Engineer: The target is a DUF1842 domain-containing protein from Pseudomonas: MNEETSTALGTVIAIIQGHGFFKGSVTAFTTNNLLVGVNASHFDADTSTMNFFYLNFPINIQNKRYAFVDGGPVNPPVFRQLKNGAEVIHTPKSNTGHITFDFNQAEGTLGATFNFTFIDSISSKELMFTGEIKAEGMEFLKR

The starting design is a 79-residue minibinder: PSEEELIKMLFNAYVEEGLNYIEKIKKFKGVPEHIKEAIKRFKEAVKKGPSEEMVEEARKSYGVLWLYVQSVEYELKQQ

The predicted pose of the binder on its target:
């Protein structure tokens, strides 16, 4: 009998220019045998801001570095915030940054490091989002 | 913020995002039954309101809808 507490699905740790640190817990790590999805969230108590991170990539991704380019196999992560009850969506800048995958489909685990530039929706400044992902316990969903 | 306030914030965040994806899915053809079931579960969670259980149900249902939409958009890009 295993009564050990189920561990978190993983973490996304990042430095977000203009927004501080993202210390996110992975809330979904799933695949439908076409795409893999990673969702994470972080509540920043100091600013009363809920931060969301969404990434997807093809199940057949290779373990190498990919530049985020228009028409490429991987798009930059989505960064969204809920601040003072209002949603704030930050637009990733096209053709910036990269991601390096260490994805093990058989074990259902992911390591990744990434960076990209986004256009801050409030300040209109180009700011960098740099981080790493460690996830486990990938769940299979119907397609 | 209190635990109750955090639960309400999380619930509202998932509800807002999930409703947006449901509206997007209405425009798709051939929506699978398990996606329709996820929409139903999501809407039932919204109706019941914020609680630890309903945050988890909303989060789970949202995650299913989100990946489905990403997959449809991905397949369209490949054409």
């Amino acid at each position: 009998m295993n009564e050990e507490t189920s561990t978190a699905l993983g973490t996304v740790i990042a430095i977000i220019q203009g927004h501080g640190f993202f210390k996110g817990s992975v809330t979904a790590f799933t695949t439908n045998n076409l795409l893999v999805g990673v969702n994470a969230s972080h509540f920043d108590a100091d600013t009363s801001t809920m931060n969301f991170f969404y990434l997807n990539f093809p199940i057949n991704i290779q373990n190498k570095r990919y530049a985020f380019v228009d028409g490429g196999p991987v798009n930059p992560p989505v960064f969204r915030q809920l601040k003072n009850g209002a949603e704030v969506i930050h637009t990733p800048k096209s053709n910036t940054g990269h991601i390096t995958f260490d994805f093990n489909q058989a074990e259902g685990t992911l390591g990744a490091t990434f960076n990209f530039t986004f256009i801050d929706s409030i300040s209109s400044k180009e700011l960098m989002f740099t981080g790493e992902i460690k996830a486990e316990g990938m769940e299979f969903l119907k397609r | 913020p209190s635990e109750e306030e955090l639960i309400k914030m999380l619930f509202n965040a998932y509800v807002e995002e999930g409703l947006n994806y449901i509206e997007k899915i209405k425009k798709f053809k051939g929506v699978p039954e398990h996606i329709k079931e996820a929409i139903k579960r999501f809407k039932e969670a919204v109706k019941k309101g914020p609680s630890e259980e309903m945050v988890e149900e909303a989060r789970k249902s949202y995650g299913v809808l989100w990946l489905y939409v990403q997959s449809v958009e991905y397949e369209l890009k490949q054409q």

Where does it sit?

Analyst: Mostly against the target's strands. Binder helix 1 lies over target Phe43, Met50 and Phe52, helix 2 reaches Lys142 and Arg143, and helix 3 runs along Thr30 to Asn39 and Tyr54 to Pro58. All structures and outcomes here are computed, not measured. Each variant is compared with the reference, the best design so far.

Engineer: Binder Lys77, in helix 3, grazes target Asn75. How does K77R alter recognition?

Analyst: Predicted recognition is essentially unchanged. Arginine also just brushes Asn75, so either positive side chain seems acceptable at this margin.

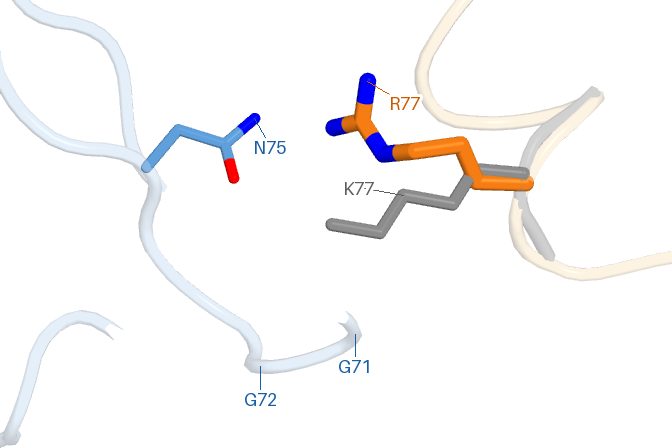
K77R near target Gly71, Gly72 and Asn75, with the old side chain gray, the new one orange and target residues blue. Dashes in these pictures mark polar contacts in a single prediction; a bond that most other predictions lack is treated as absent in the text.

Engineer: Binder Tyr14, in helix 1, rests against target Phe52. Does Y14L help, hurt or do neither?

Analyst: It hurts in the prediction. Leucine makes no steady target contact, and binder Leu10 and Tyr62 lose their packing against target Met50 and Tyr54. Leucine may be too short.

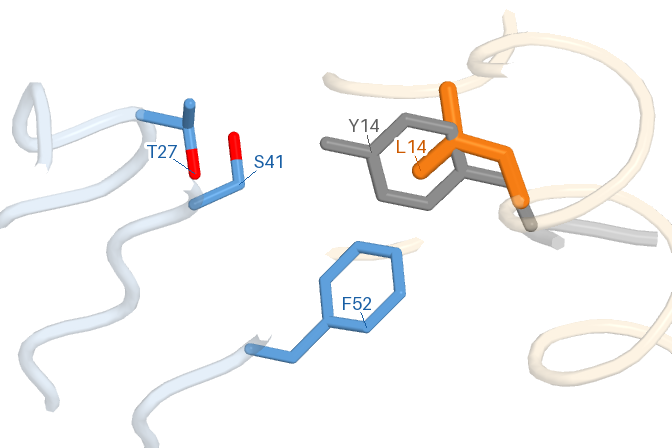
Y14L with target Thr27, Ser41 and Phe52.

Engineer: Is Y14I, replacing that same ring beside Phe52, an upgrade or a downgrade?

Analyst: A predicted downgrade. Isoleucine also fails to engage, and the same neighbouring contacts go, although binder Leu10 picks up Phe52. Hydrophobicity alone seems insufficient.

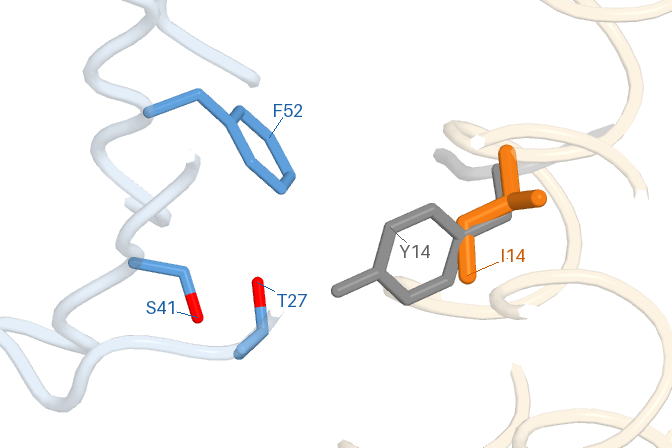
Y14I with target Thr27, Ser41 and Phe52.

Engineer: Binder Gly63, in helix 3, skims target Asn39. Does G63A gain or lose affinity?

Analyst: It gains predicted affinity and becomes the reference. Alanine lightly touches target Ala28 as well as Asn39, while binder His34 loses a hydrogen bond to the target's Arg143 backbone. The methyl may fill a small gap, and alanine generally stabilises helices better than glycine.

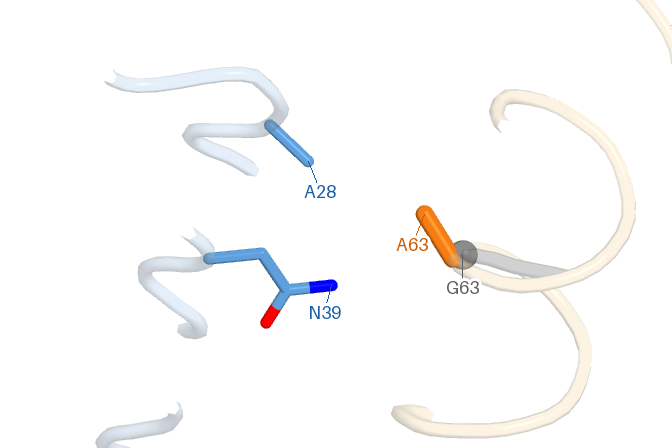
G63A with target Ala28 and Asn39.

Engineer: Binder Ala13, in helix 1, meets target Phe52, and its backbone hydrogen-bonds to target Arg80. What does A13I do to recognition?

Analyst: Modelled recognition worsens. Isoleucine keeps Phe52 and reaches target Leu82, but the hydrogen bond goes and binder Tyr14 leaves Phe52. The added bulk probably disturbs how the helix sits.

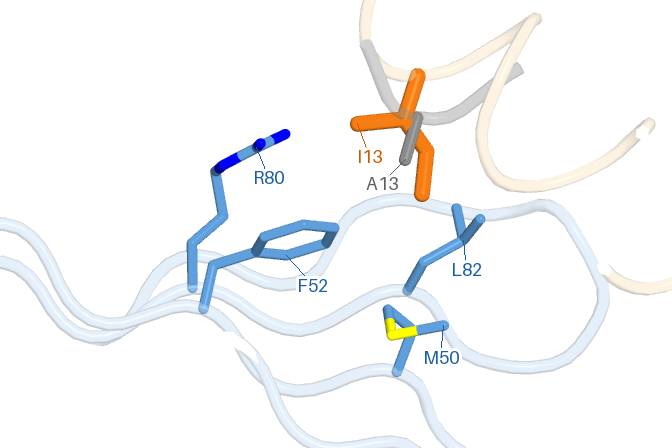
A13I with target Met50, Phe52, Arg80 and Leu82.

Engineer: Binder Leu67, in helix 3, nestles against target Thr30, Thr31, Asn32 and Leu35. How do you rate L67N?

Analyst: It hurts predicted binding badly. The binder can no longer be placed reliably, so there are no new contacts to interpret. Burying a polar amide in this snug patch is plausibly costly.

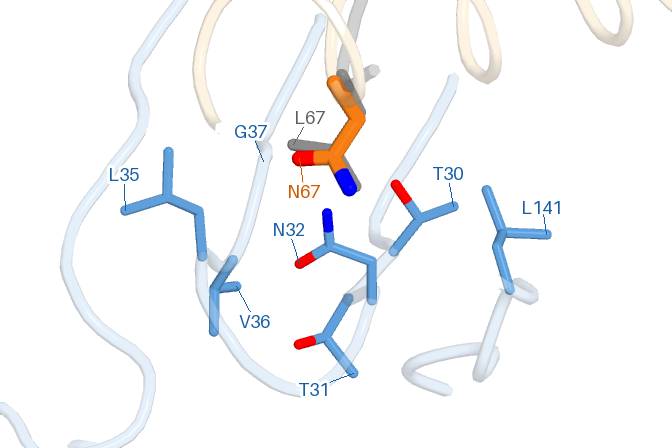
L67N with target Thr30, Thr31, Asn32 and Leu35.

Engineer: Binder Glu75, late in helix 3, leans on target Leu34. Is E75A a step up or down?

Analyst: A step down, as computed. Alanine has no lasting target contact. Glutamate's length probably matters, and perhaps its charge, since it forms a salt bridge with target Arg143 in the starting design.

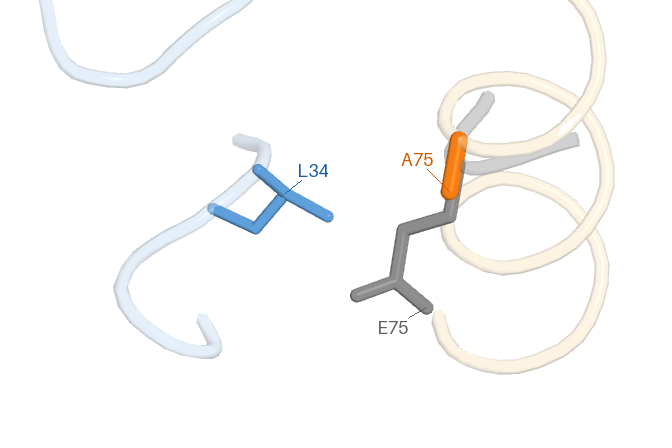
E75A with target Leu34.

Engineer: Binder Met9, in helix 1, lies against target Phe43. Does M9L gain or lose affinity?

Analyst: Neither; predicted affinity is conserved, and methionine stays. Leucine only grazes target Phe43, Met50 and Leu82, suggesting that this hydrophobic patch tolerates a looser fit.

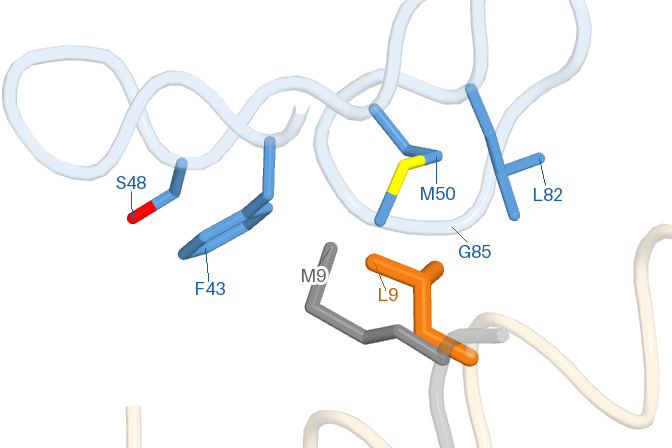
M9L with target Phe43, Met50 and Leu82.

Engineer: Back to binder Leu67, against target Thr30 to Asn32 and Leu35. How does L67F affect recognition?

Analyst: Predicted recognition is about the same, so leucine stays. Phenylalanine keeps those partners and adds target Gly37 and Leu141, while helix 1 trades some contacts for others. Given the asparagine result, nonpolar character seems more important than exact size.

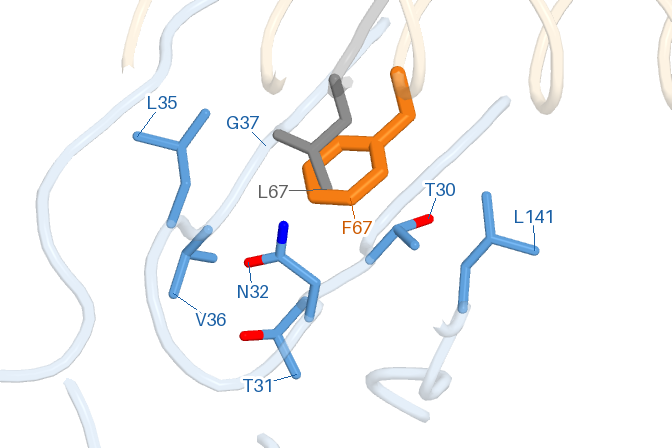
L67F with target Thr30, Thr31, Asn32, Leu35, Gly37 and Leu141.

Engineer: Binder Tyr14 still contacts target Phe52. Is Y14F helpful, harmful or neutral?

Analyst: Harmful, in the prediction. Phenylalanine keeps the ring yet loses steady contact, as leucine and isoleucine do. That points to tyrosine's hydroxyl or extra reach, though the reference shows no steady hydrogen bond from it to the target.

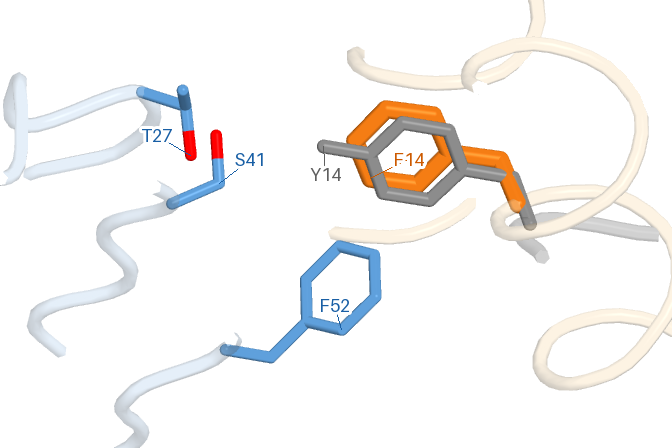
Y14F with target Thr27, Ser41 and Phe52.

Engineer: Binder Tyr62, in helix 3, sits against target Tyr54. Is Y62K an upgrade or a downgrade?

Analyst: A predicted upgrade, and the new reference, retaining G63A. Lysine only brushes target Asn39 and Tyr54, but binder Glu17 now packs against Tyr54 and hydrogen-bonds to it, giving up its packing with target Arg80. Binder Met9 gains target Met50, while Tyr14 leaves Phe52. Removing the ring may make room for Glu17.

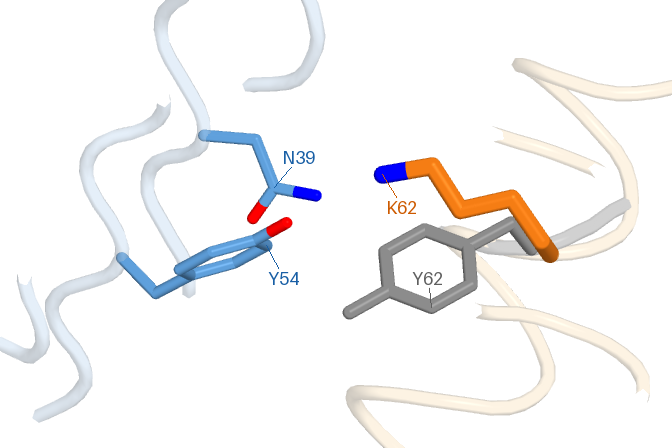
Y62K with target Asn39 and Tyr54.

Engineer: Binder His34, in helix 2, contacts target Lys142 and Arg143 and hydrogen-bonds to the Lys142 backbone. What happens to affinity with H34Y?

Analyst: Predicted affinity falls. Tyrosine adds target Leu141 but loses the hydrogen bond, and binder Glu75 loses its salt bridge with Arg143. Binder Met9 also leaves Phe43 and Met50, although Tyr14 regains Phe52. The target's tail seems to suit the smaller, polar ring.

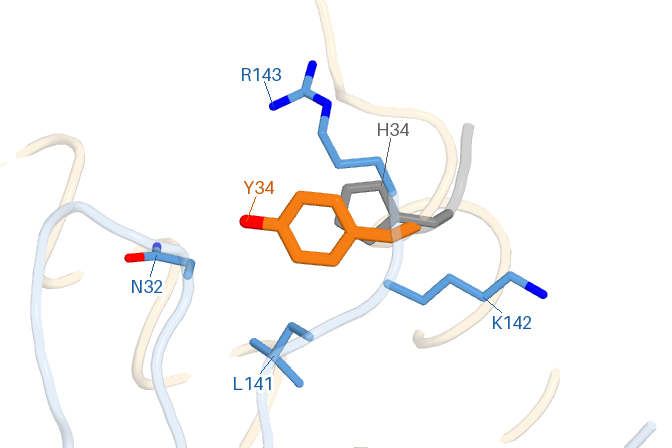
H34Y with target Leu141, Lys142 and Arg143.

Engineer: Binder Trp66, in helix 3, covers target Gly37, Asn39, Tyr54, Leu55 and Asn56. How does W66L alter recognition?

Analyst: Modelled recognition worsens sharply. Leucine retains only Tyr54, and binder Glu17 loses its hold on that residue, though binder Gln70 gains one. Glycine leaves open space on a strand, which leucine is probably too small to cover.

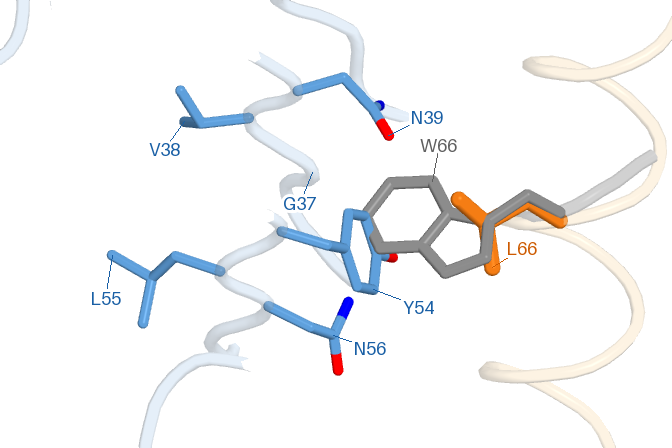
W66L with target Gly37, Asn39, Tyr54, Leu55 and Asn56.

Engineer: And W66F, replacing the tryptophan over that same patch: does it help or hurt?

Analyst: It hurts greatly in the prediction. Phenylalanine reaches Asn39 and Tyr54 but misses Gly37, Leu55 and Asn56. The site appears to need the breadth of tryptophan's fused rings.

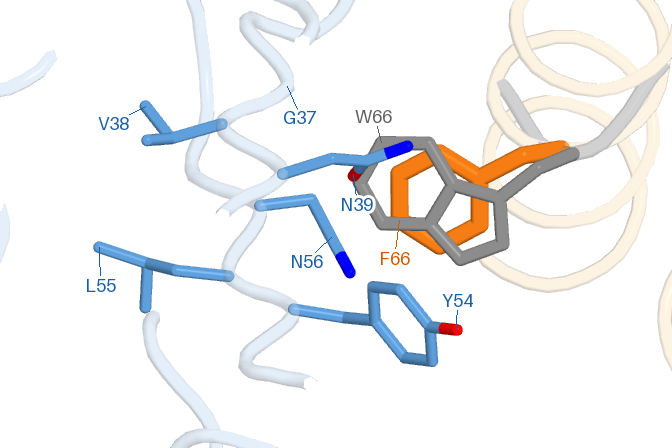
W66F with target Gly37, Asn39, Tyr54, Leu55 and Asn56.

Engineer: Binder Ala13 sits against target Phe52. Is A13L a move up or down?

Analyst: A large predicted move down. Leucine adds target Leu82 and Glu87, but helix 1's contacts rearrange, with binder Met9 trading Phe43 and Met50 for Leu82. As with isoleucine, bulk probably unseats the helix despite touching more of the target.

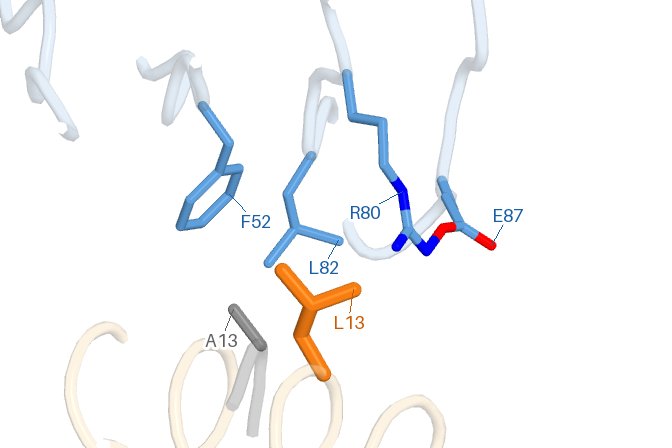
A13L with target Phe52, Arg80, Leu82 and Glu87.

Engineer: Binder Tyr74, in helix 3, spans target Leu34, Leu35 and Pro58. Does Y74M gain or lose affinity?

Analyst: It loses much predicted affinity. Methionine keeps the leucines but misses Pro58, and binder Met9 loses Met50. Aromatic rings pack well against proline, which a flexible chain probably cannot match.

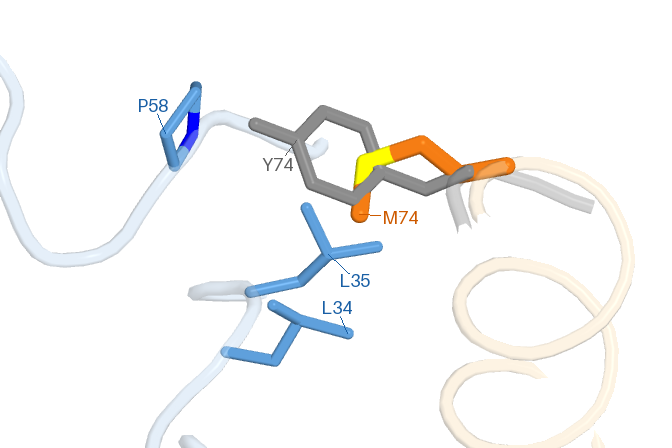
Y74M with target Leu34, Leu35 and Pro58.

Engineer: Which design comes out best?

Analyst: The one carrying G63A and Y62K, predicted to bind far better than the start, with a confidently modelled interface: PSEEELIKMLFNAYVEEGLNYIEKIKKFKGVPEHIKEAIKRFKEAVKKGPSEEMVEEARKSKAVLWLYVQSVEYELKQQ

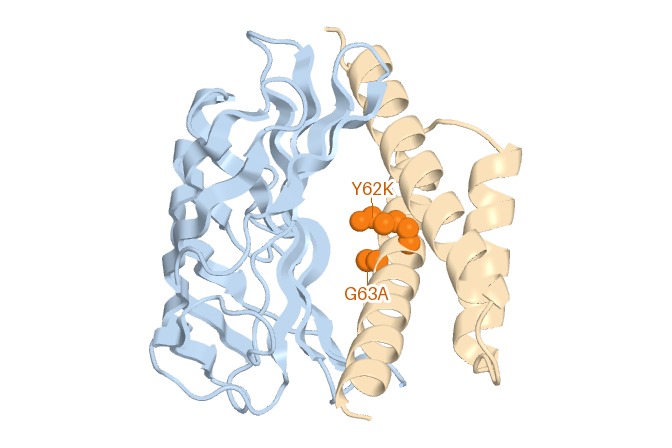
The final complex, with the target pale blue, the binder pale orange and the side chains that differ from the start as orange spheres.

Engineer: What does this target want from a binder?

Analyst: The predictions favor an interface carried by binder helix 3: tryptophan at 66 over target Gly37 and Tyr54 to Asn56, leucine or phenylalanine at 67 beside target Leu35, and tyrosine at 74 reaching target Pro58. Around these they prefer alanine at 63, lysine over tyrosine at 62, and glutamate at 75 and histidine at 34 facing the target's positively charged tail.

In helix 1 they favor a small residue at 13 against target Phe52, and tyrosine at 14, although that preference comes from variants without Y62K and the final design shows no steady contact there. Positions 9 and 77 tolerate the conservative changes tried. The predictions argue against bulk at 13, a polar amide at 67, and giving up the large rings at 66 and 74.